# Fitting a minibinder to a Salinibacter receiver domain

A phenylalanine on a surface helix is the landmark of this site, with a valine and a methionine about a turn away and a proline-rich stretch alongside. The target is a secreted response regulator receiver from Salinibacter, possibly one domain of a larger protein, and the binder has 93 residues.

Target: MFMLSASSSSTSASSASLLLVDDDPVMQSFVSRLLAPDYDVAVVGEAEAALERLRRHRPDAILLDLNLPETDGHALLEQLQSSDGLDEIPVMVLSGRDGSDERVTSLRLGAQDHLNKPFNPEELQERLSLLL

Starting binder: HELILSREAFDQFFHTVKHYMEQGEEEEAIVERMVDALDLGEDDDEEAEEQFRKVVRRFVRIYREAGGDEEAEQRKYRKFRREYEAAQRRRRQ

The two are predicted to dock like this:
Amino acid sequence: MFMLSASSSSTSASSASLLLVDDDPVMQSFVSRLLAPDYDVAVVGEAEAALERLRRHRPDAILLDLNLPETDGHALLEQLQSSDGLDEIPVMVLSGRDGSDERVTSLRLGAQDHLNKPFNPEELQERLSLLL
Amino acid sequence: HELILSREAFDQFFHTVKHYMEQGEEEEAIVERMVDALDLGEDDDEEAEEQFRKVVRRFVRIYREAGGDEEAEQRKYRKFRREYEAAQRRRRQ
């Protein structure tokens, strides 16, 4: 018997699509490889590139690093939440510096979750599964 | 090619190595797992990979030598991070 083309190399089957916005190539690679068994991860390094890609392809979720070149990651988050059609895409903010103020700001601007860096790999994976 | 880690990436990788150590993983398994998680580019060469392996092994040693003393661990970690950043700056000059 052989539904062999149906046997998947990953656990669940449908590969949810993610857009990672982070300007650090090493972090892009680390996060992408950490998530790749279960997700199809696209990466962009700047807010403008994120917006350009979002005009052409809508991911199932966005992972947004607040520390971006040339712009405040909160400004991108606000822009996403004010854009028709993009405001329904769940956003998880990844932040390297934390106080409750930054988390509160992200959630007030419409992020669905906020995860501190450095993070445990399993925590990222679990929070992401709950977001989707 | 030369391995270049930002401070943020360096901090994340130490945190991740600690996490795997706390789960009881052996050093060589951790080294291979970290190397697998990192794509150094299309033309990855043995030099960049070997540099990363050395960094990961030093993280493991820092964790072990601290023996659960978080203050000692952070002192050793910050010293290594400074050494790495200084060495990285010299190579880019």

Nothing here is measured: the structures are computed, and each outcome reflects how a prediction model scores the interface.

The binder's first helix lies across the target's Val26, Met27 and Phe30 and the stretch from Pro118 to Glu122. The end of its second helix approaches the target's Ser29 and Arg33. Each design modifies the running best, initially the starting binder.

## 1. E8S

The binder's Glu8 forms a salt bridge with the target's Lys117 but also lies near its Asp22 and Asp65. Serine is predicted to be tolerated, with no gain, so the running best stays. Ser8 hardly reaches Lys117; losing the attraction may be offset by relieving the repulsion.

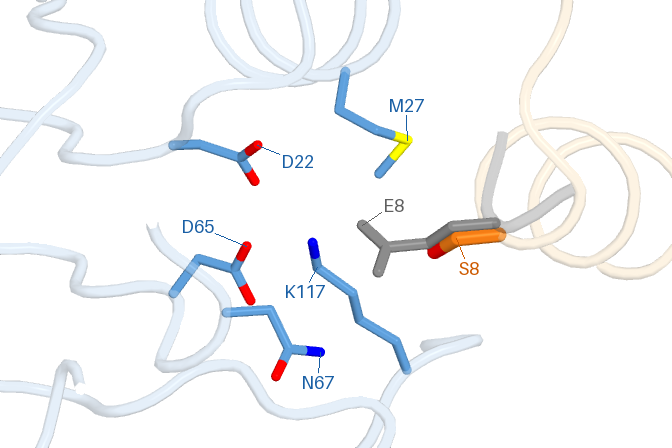
E8S, with the old side chain gray, the new one orange, and target residues including Asp22, Asp65 and Lys117 blue. Here and below, any dashes link polar atoms that lie close in one sampled model; the discussion ignores those that don't recur across predictions.

## 2. A9W

Ala9 of the binder sits against the target's Val26 and Met27. This change is predicted to be severely damaging. Tryptophan adds contacts with target Phe30 and Asp24, but the binder loses its Ser6 hydrogen bond to Asp24 and its Gln12 contact with Met27. The ring probably wedges the helix out of position.

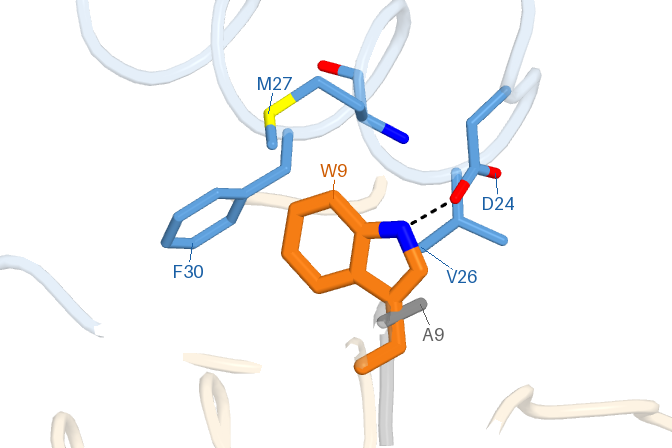
A9W with target Asp24, Val26, Met27 and Phe30.

## 3. L5E/D36E

The binder's Leu5 rests on target Val26, while its Asp36 grazes target Arg33. The pair is inferior by the score. Glu36 gains a backbone hydrogen bond with Arg33, and Glu5 finds no stable partner. Extra charge near a hydrophobic patch may be the cost, but the two changes cannot be separated.

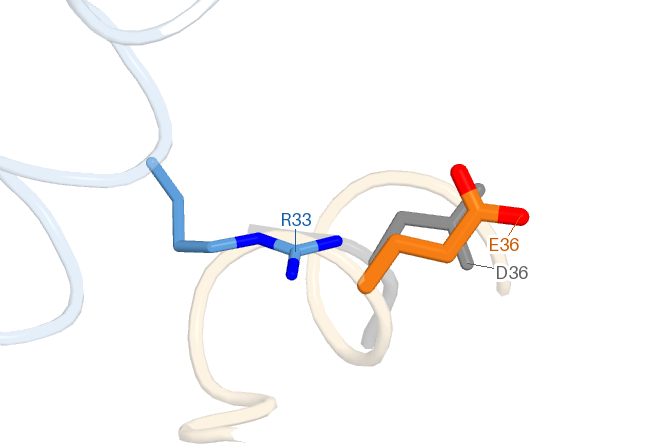
D36E with target Arg33.

## 4. Q12K/H15F

The binder's Gln12 nestles among target Met27, Phe30, Pro118 and Phe119, hydrogen bonding to the Phe119 backbone. Its His15 touches Pro118 and Phe119 and hydrogen bonds to Asn120. Replacing both is predicted to be very damaging, and the binder can no longer be placed with confidence. Lysine would bring charge into a largely nonpolar pocket and phenylalanine cannot keep the hydrogen bond, so either could be responsible.

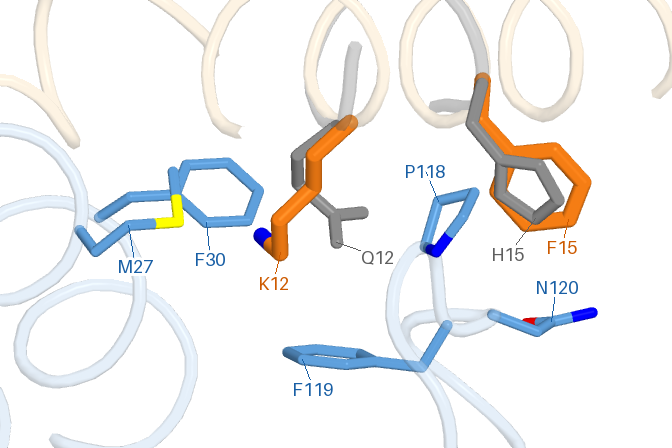
Q12K/H15F with target Met27, Phe30, Pro118, Phe119 and Asn120.

## 5. D11K

Asp11 of the binder only brushes the target's Pro118. The charge reversal is predicted to be tolerated but brings no advance, and is not kept. Lys11 lies against Pro118, apparently too near the rim to matter.

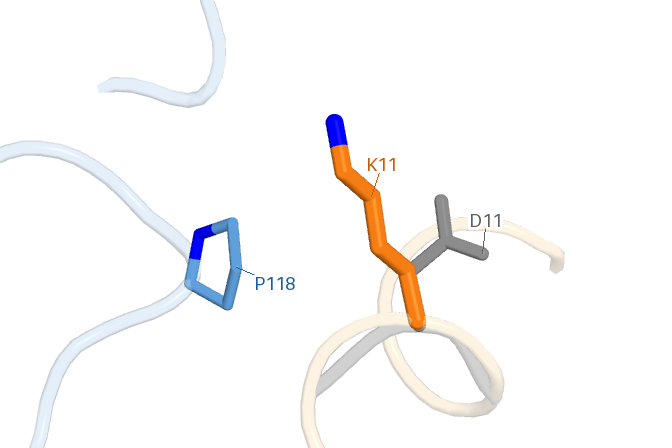
D11K with target Pro118.

## 6. L38F/D39N

The binder's Leu38 contacts target Val26; its Asp39 leans on Arg33 and makes a backbone hydrogen bond with Ser29. By the score, the design is inferior. Phe38 keeps Val26 and gains a backbone bond with Ser29, but Asn39 retains only faint contacts, and binder Tyr20 leaves target Pro121. The larger ring may shift the binder, though the asparagine could also contribute.

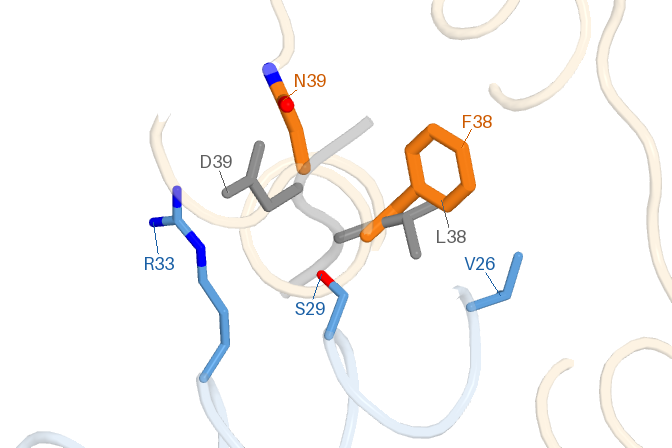
L38F/D39N with target Val26, Ser29 and Arg33.

## 7. D11N/F13Y

Binder Asp11 skims target Pro118, and binder Phe13 lies on Val26 and Phe30. The result is markedly inferior by the score. Both new residues keep those contacts, although binder Leu38 loses Val26. Since position 11 accepts lysine, suspicion falls on the tyrosine hydroxyl, which may be buried without a partner.

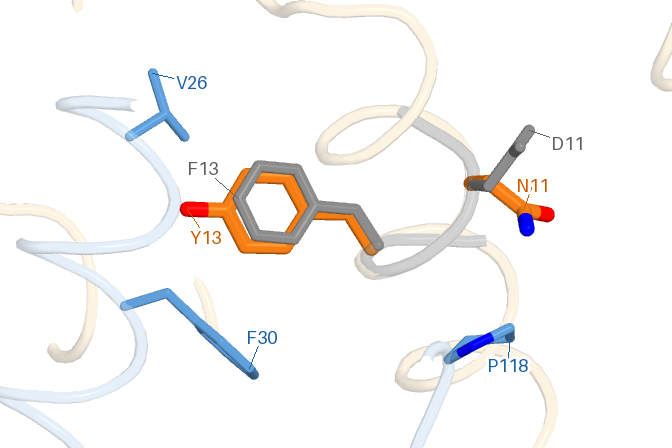
D11N/F13Y with target Val26, Phe30 and Pro118.

## 8. R33L/A37T

The binder's own Arg33 barely reaches target Glu122, and its Ala37 touches target Phe30. The score is essentially unchanged, so neither change is kept. Leu33 has no lasting target contact, while Thr37 holds Phe30 and adds a backbone hydrogen bond with Ser29. That gain may be balanced by binder Tyr20 and Leu38 slipping off Pro121 and Val26.

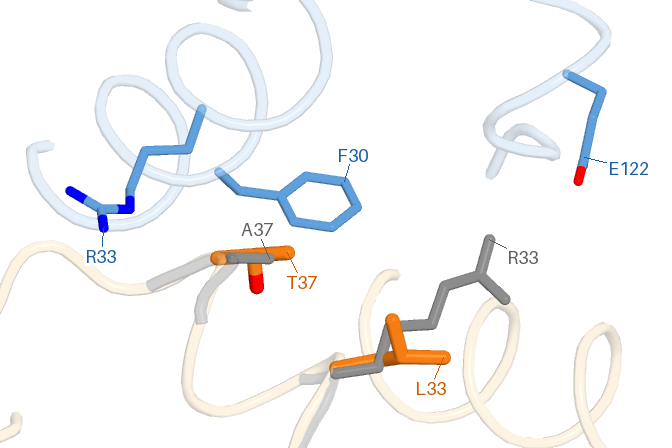
R33L/A37T with target Phe30, Arg33 and Glu122.

## 9. L38E

Leu38 gives the binder's second helix a contact with target Val26. Glutamate here is predicted to be damaging. It makes no consistent target contact, and a carboxylate probably suits this greasy spot poorly.

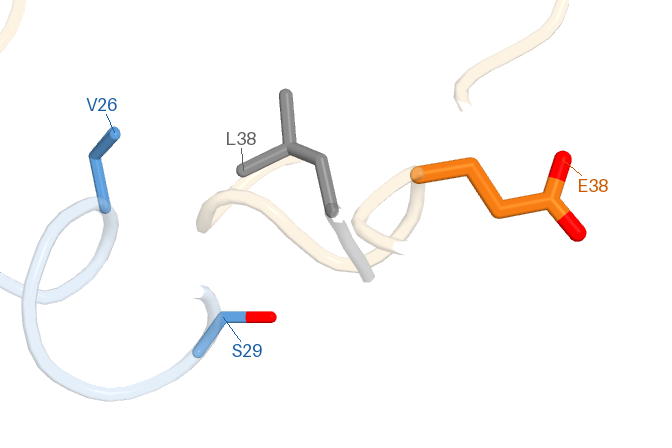
L38E with target Val26 and Ser29.

## 10. L5I/H19Y

Binder Leu5 touches target Val26, and binder His19 lies along Asn120 and Glu122, hydrogen bonding to the latter. The design is level by the score and is set aside. Tyr19 preserves that bond and adds Pro121, while Ile5 and Leu38 both lose Val26. Gains and losses may cancel, but the result suggests that losing Val26 is not the whole explanation for designs 3 and 9.

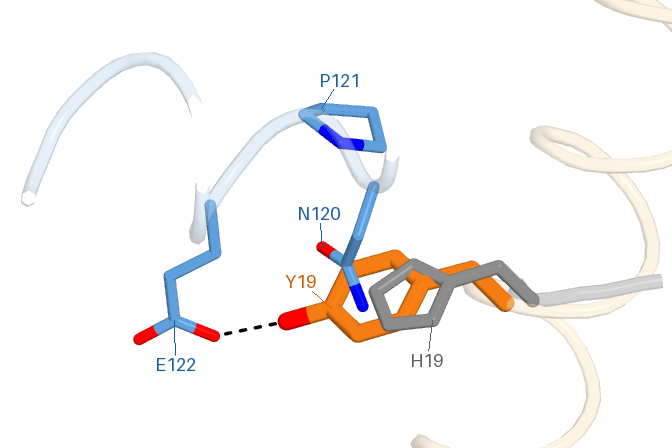
H19Y with target Asn120, Pro121 and Glu122.

## 11. D39G

Asp39, in the loop after the binder's second helix, contacts target Arg33 and makes a backbone hydrogen bond with Ser29. Removing its side chain is predicted to be advantageous, and this becomes the running best. Gly39 scarcely touches the target, but binder Glu42 now forms a salt bridge with Arg33. Glycine probably lets the loop turn so that a better placed carboxylate can reach the arginine.

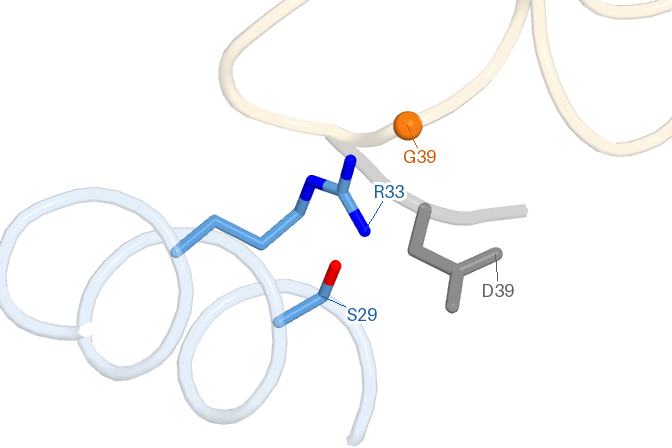
D39G with target Ser29 and Arg33.

## 12. A37L/R92Q

The binder's Ala37 meets target Phe30, whereas its Arg92, in the fourth helix, has no steady contact. The design is superior by the score, and both changes join D39G in the running best. Leu37 spreads over the target's Phe30, Arg33 and Leu34 and makes a backbone hydrogen bond with Ser29. Gln92 stays clear of the target, so fuller hydrophobic packing by leucine is the likely reason, although it is not tested alone.

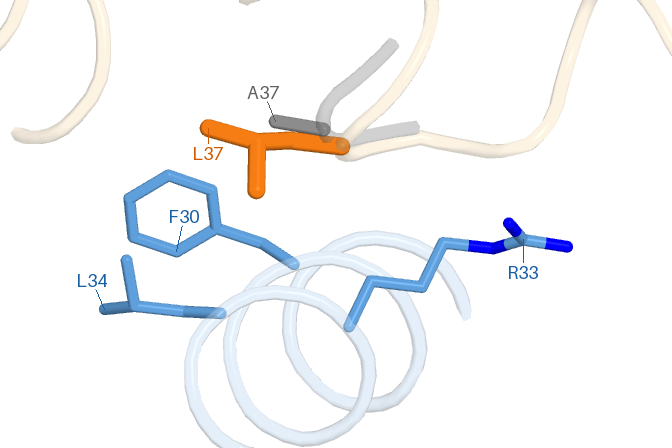
A37L with target Phe30, Arg33 and Leu34.

## 13. Q23H/G39Y

Binder Gln23 lightly touches target Glu122, and binder Gly39 skirts Ser29 and Arg33. Together these changes are predicted to be damaging. His23 has no stable contact, Tyr39 only grazes Arg33, and the salt bridge from binder Glu42 disappears. This fits a loop that needs glycine's freedom, though the histidine may share the cost.

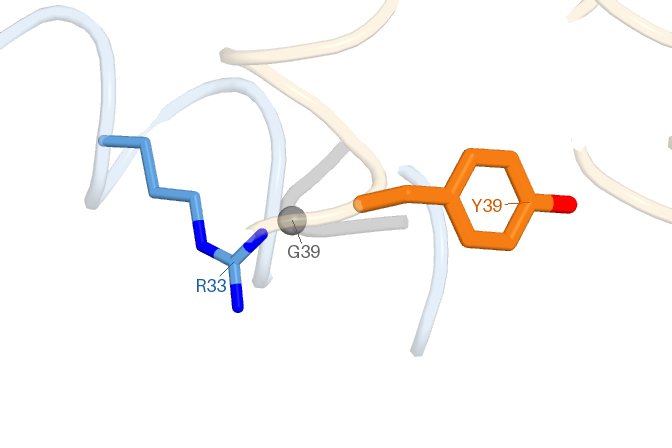
G39Y with target Arg33.

## 14. A9G/L37K

In the running best, Ala9 contacts target Met27, and Leu37 covers Phe30, Arg33 and Leu34. This design proves inferior by the score. Gly9 has only glancing contacts, and Lys37 keeps Phe30 alone. Glycine may loosen the first helix, while lysine brings a positive charge near the target's Arg33; either could account for the decline.

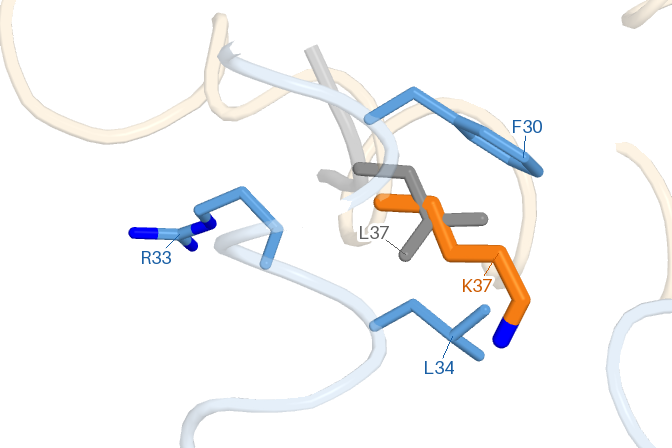
L37K with target Phe30, Arg33 and Leu34.

## 15. L37E

The binder's Leu37 spans target Phe30, Arg33 and Leu34, with a backbone hydrogen bond to Ser29. The change is predicted to be damaging. Glu37 retains only Phe30 and forms no salt bridge with Arg33, although binder Asp36 gains a backbone bond there. With neither charge matching leucine, the position appears to reward nonpolar coverage.

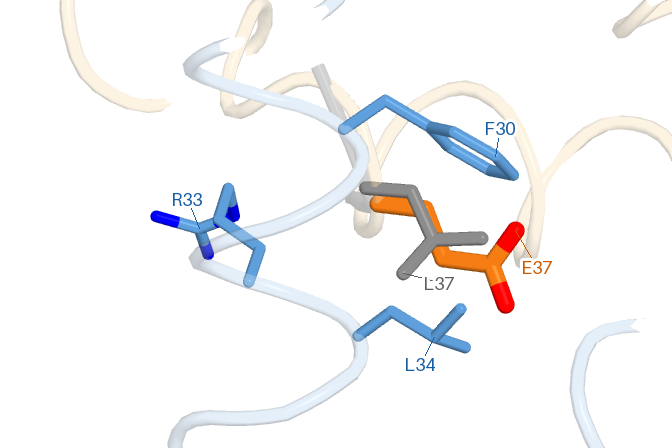
L37E with target Phe30, Arg33 and Leu34.

## 16. M34K

Met34, in the binder's second helix, makes only marginal contact with target Phe30. Lysine is far inferior by the score. Its own contact is equally marginal, yet binder Thr16, His19 and Tyr20 lose their packing against Phe30, Glu122 and Pro121, respectively. Methionine probably helps hold the binder's helices together, and a charge there could displace the first.

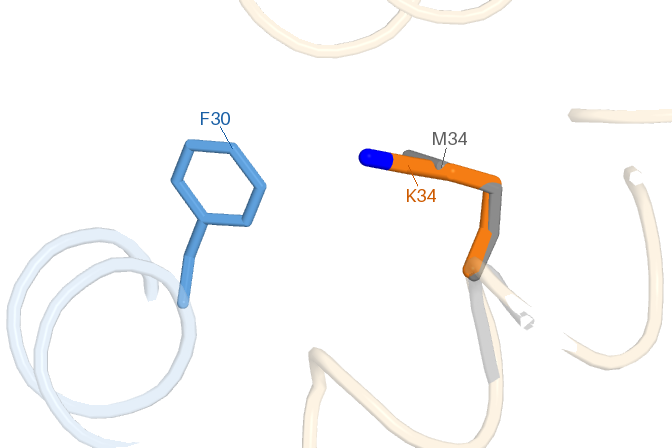
M34K with target Phe30.

## What the predictions favor

The best design overall is design 12, carrying A37L/D39G/R92Q. It is superior to the starting binder by the score, and its interface is confidently predicted.

Final binder: HELILSREAFDQFFHTVKHYMEQGEEEEAIVERMVDLLGLGEDDDEEAEEQFRKVVRRFVRIYREAGGDEEAEQRKYRKFRREYEAAQRRRQQ

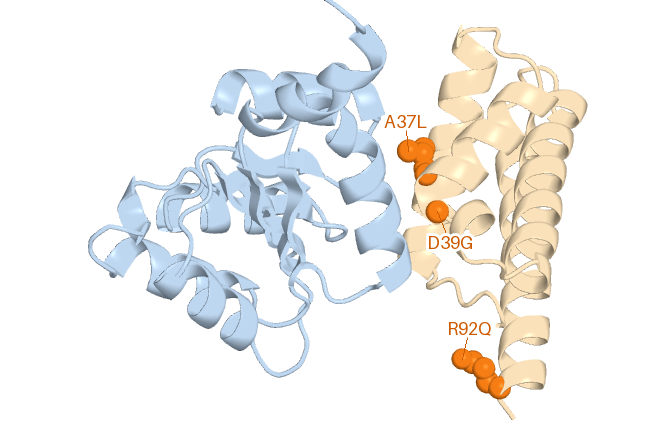
The final complex, with the target pale blue, the binder pale orange and the changed side chains as orange spheres.

The predictions favor a close nonpolar fit over the target's Val26, Met27, Phe30 and Leu34. On the binder, that means a small alanine at 9, phenylalanine at 13 and leucines at 37 and 38, with Met34 apparently supporting them. Gln12 and His15 supply hydrogen bonds to the target's Phe119 backbone and Asn120, and are best kept together. Glycine at binder position 39 appears to let Glu42 pair with target Arg33.

Binder positions 8 and 11 look permissive, and 19 seems to accept either histidine or tyrosine. The changes to avoid are bulk at 9, charge at 34, 37 or 38 and, less certainly, a hydroxyl at 13 or a large side chain at 39.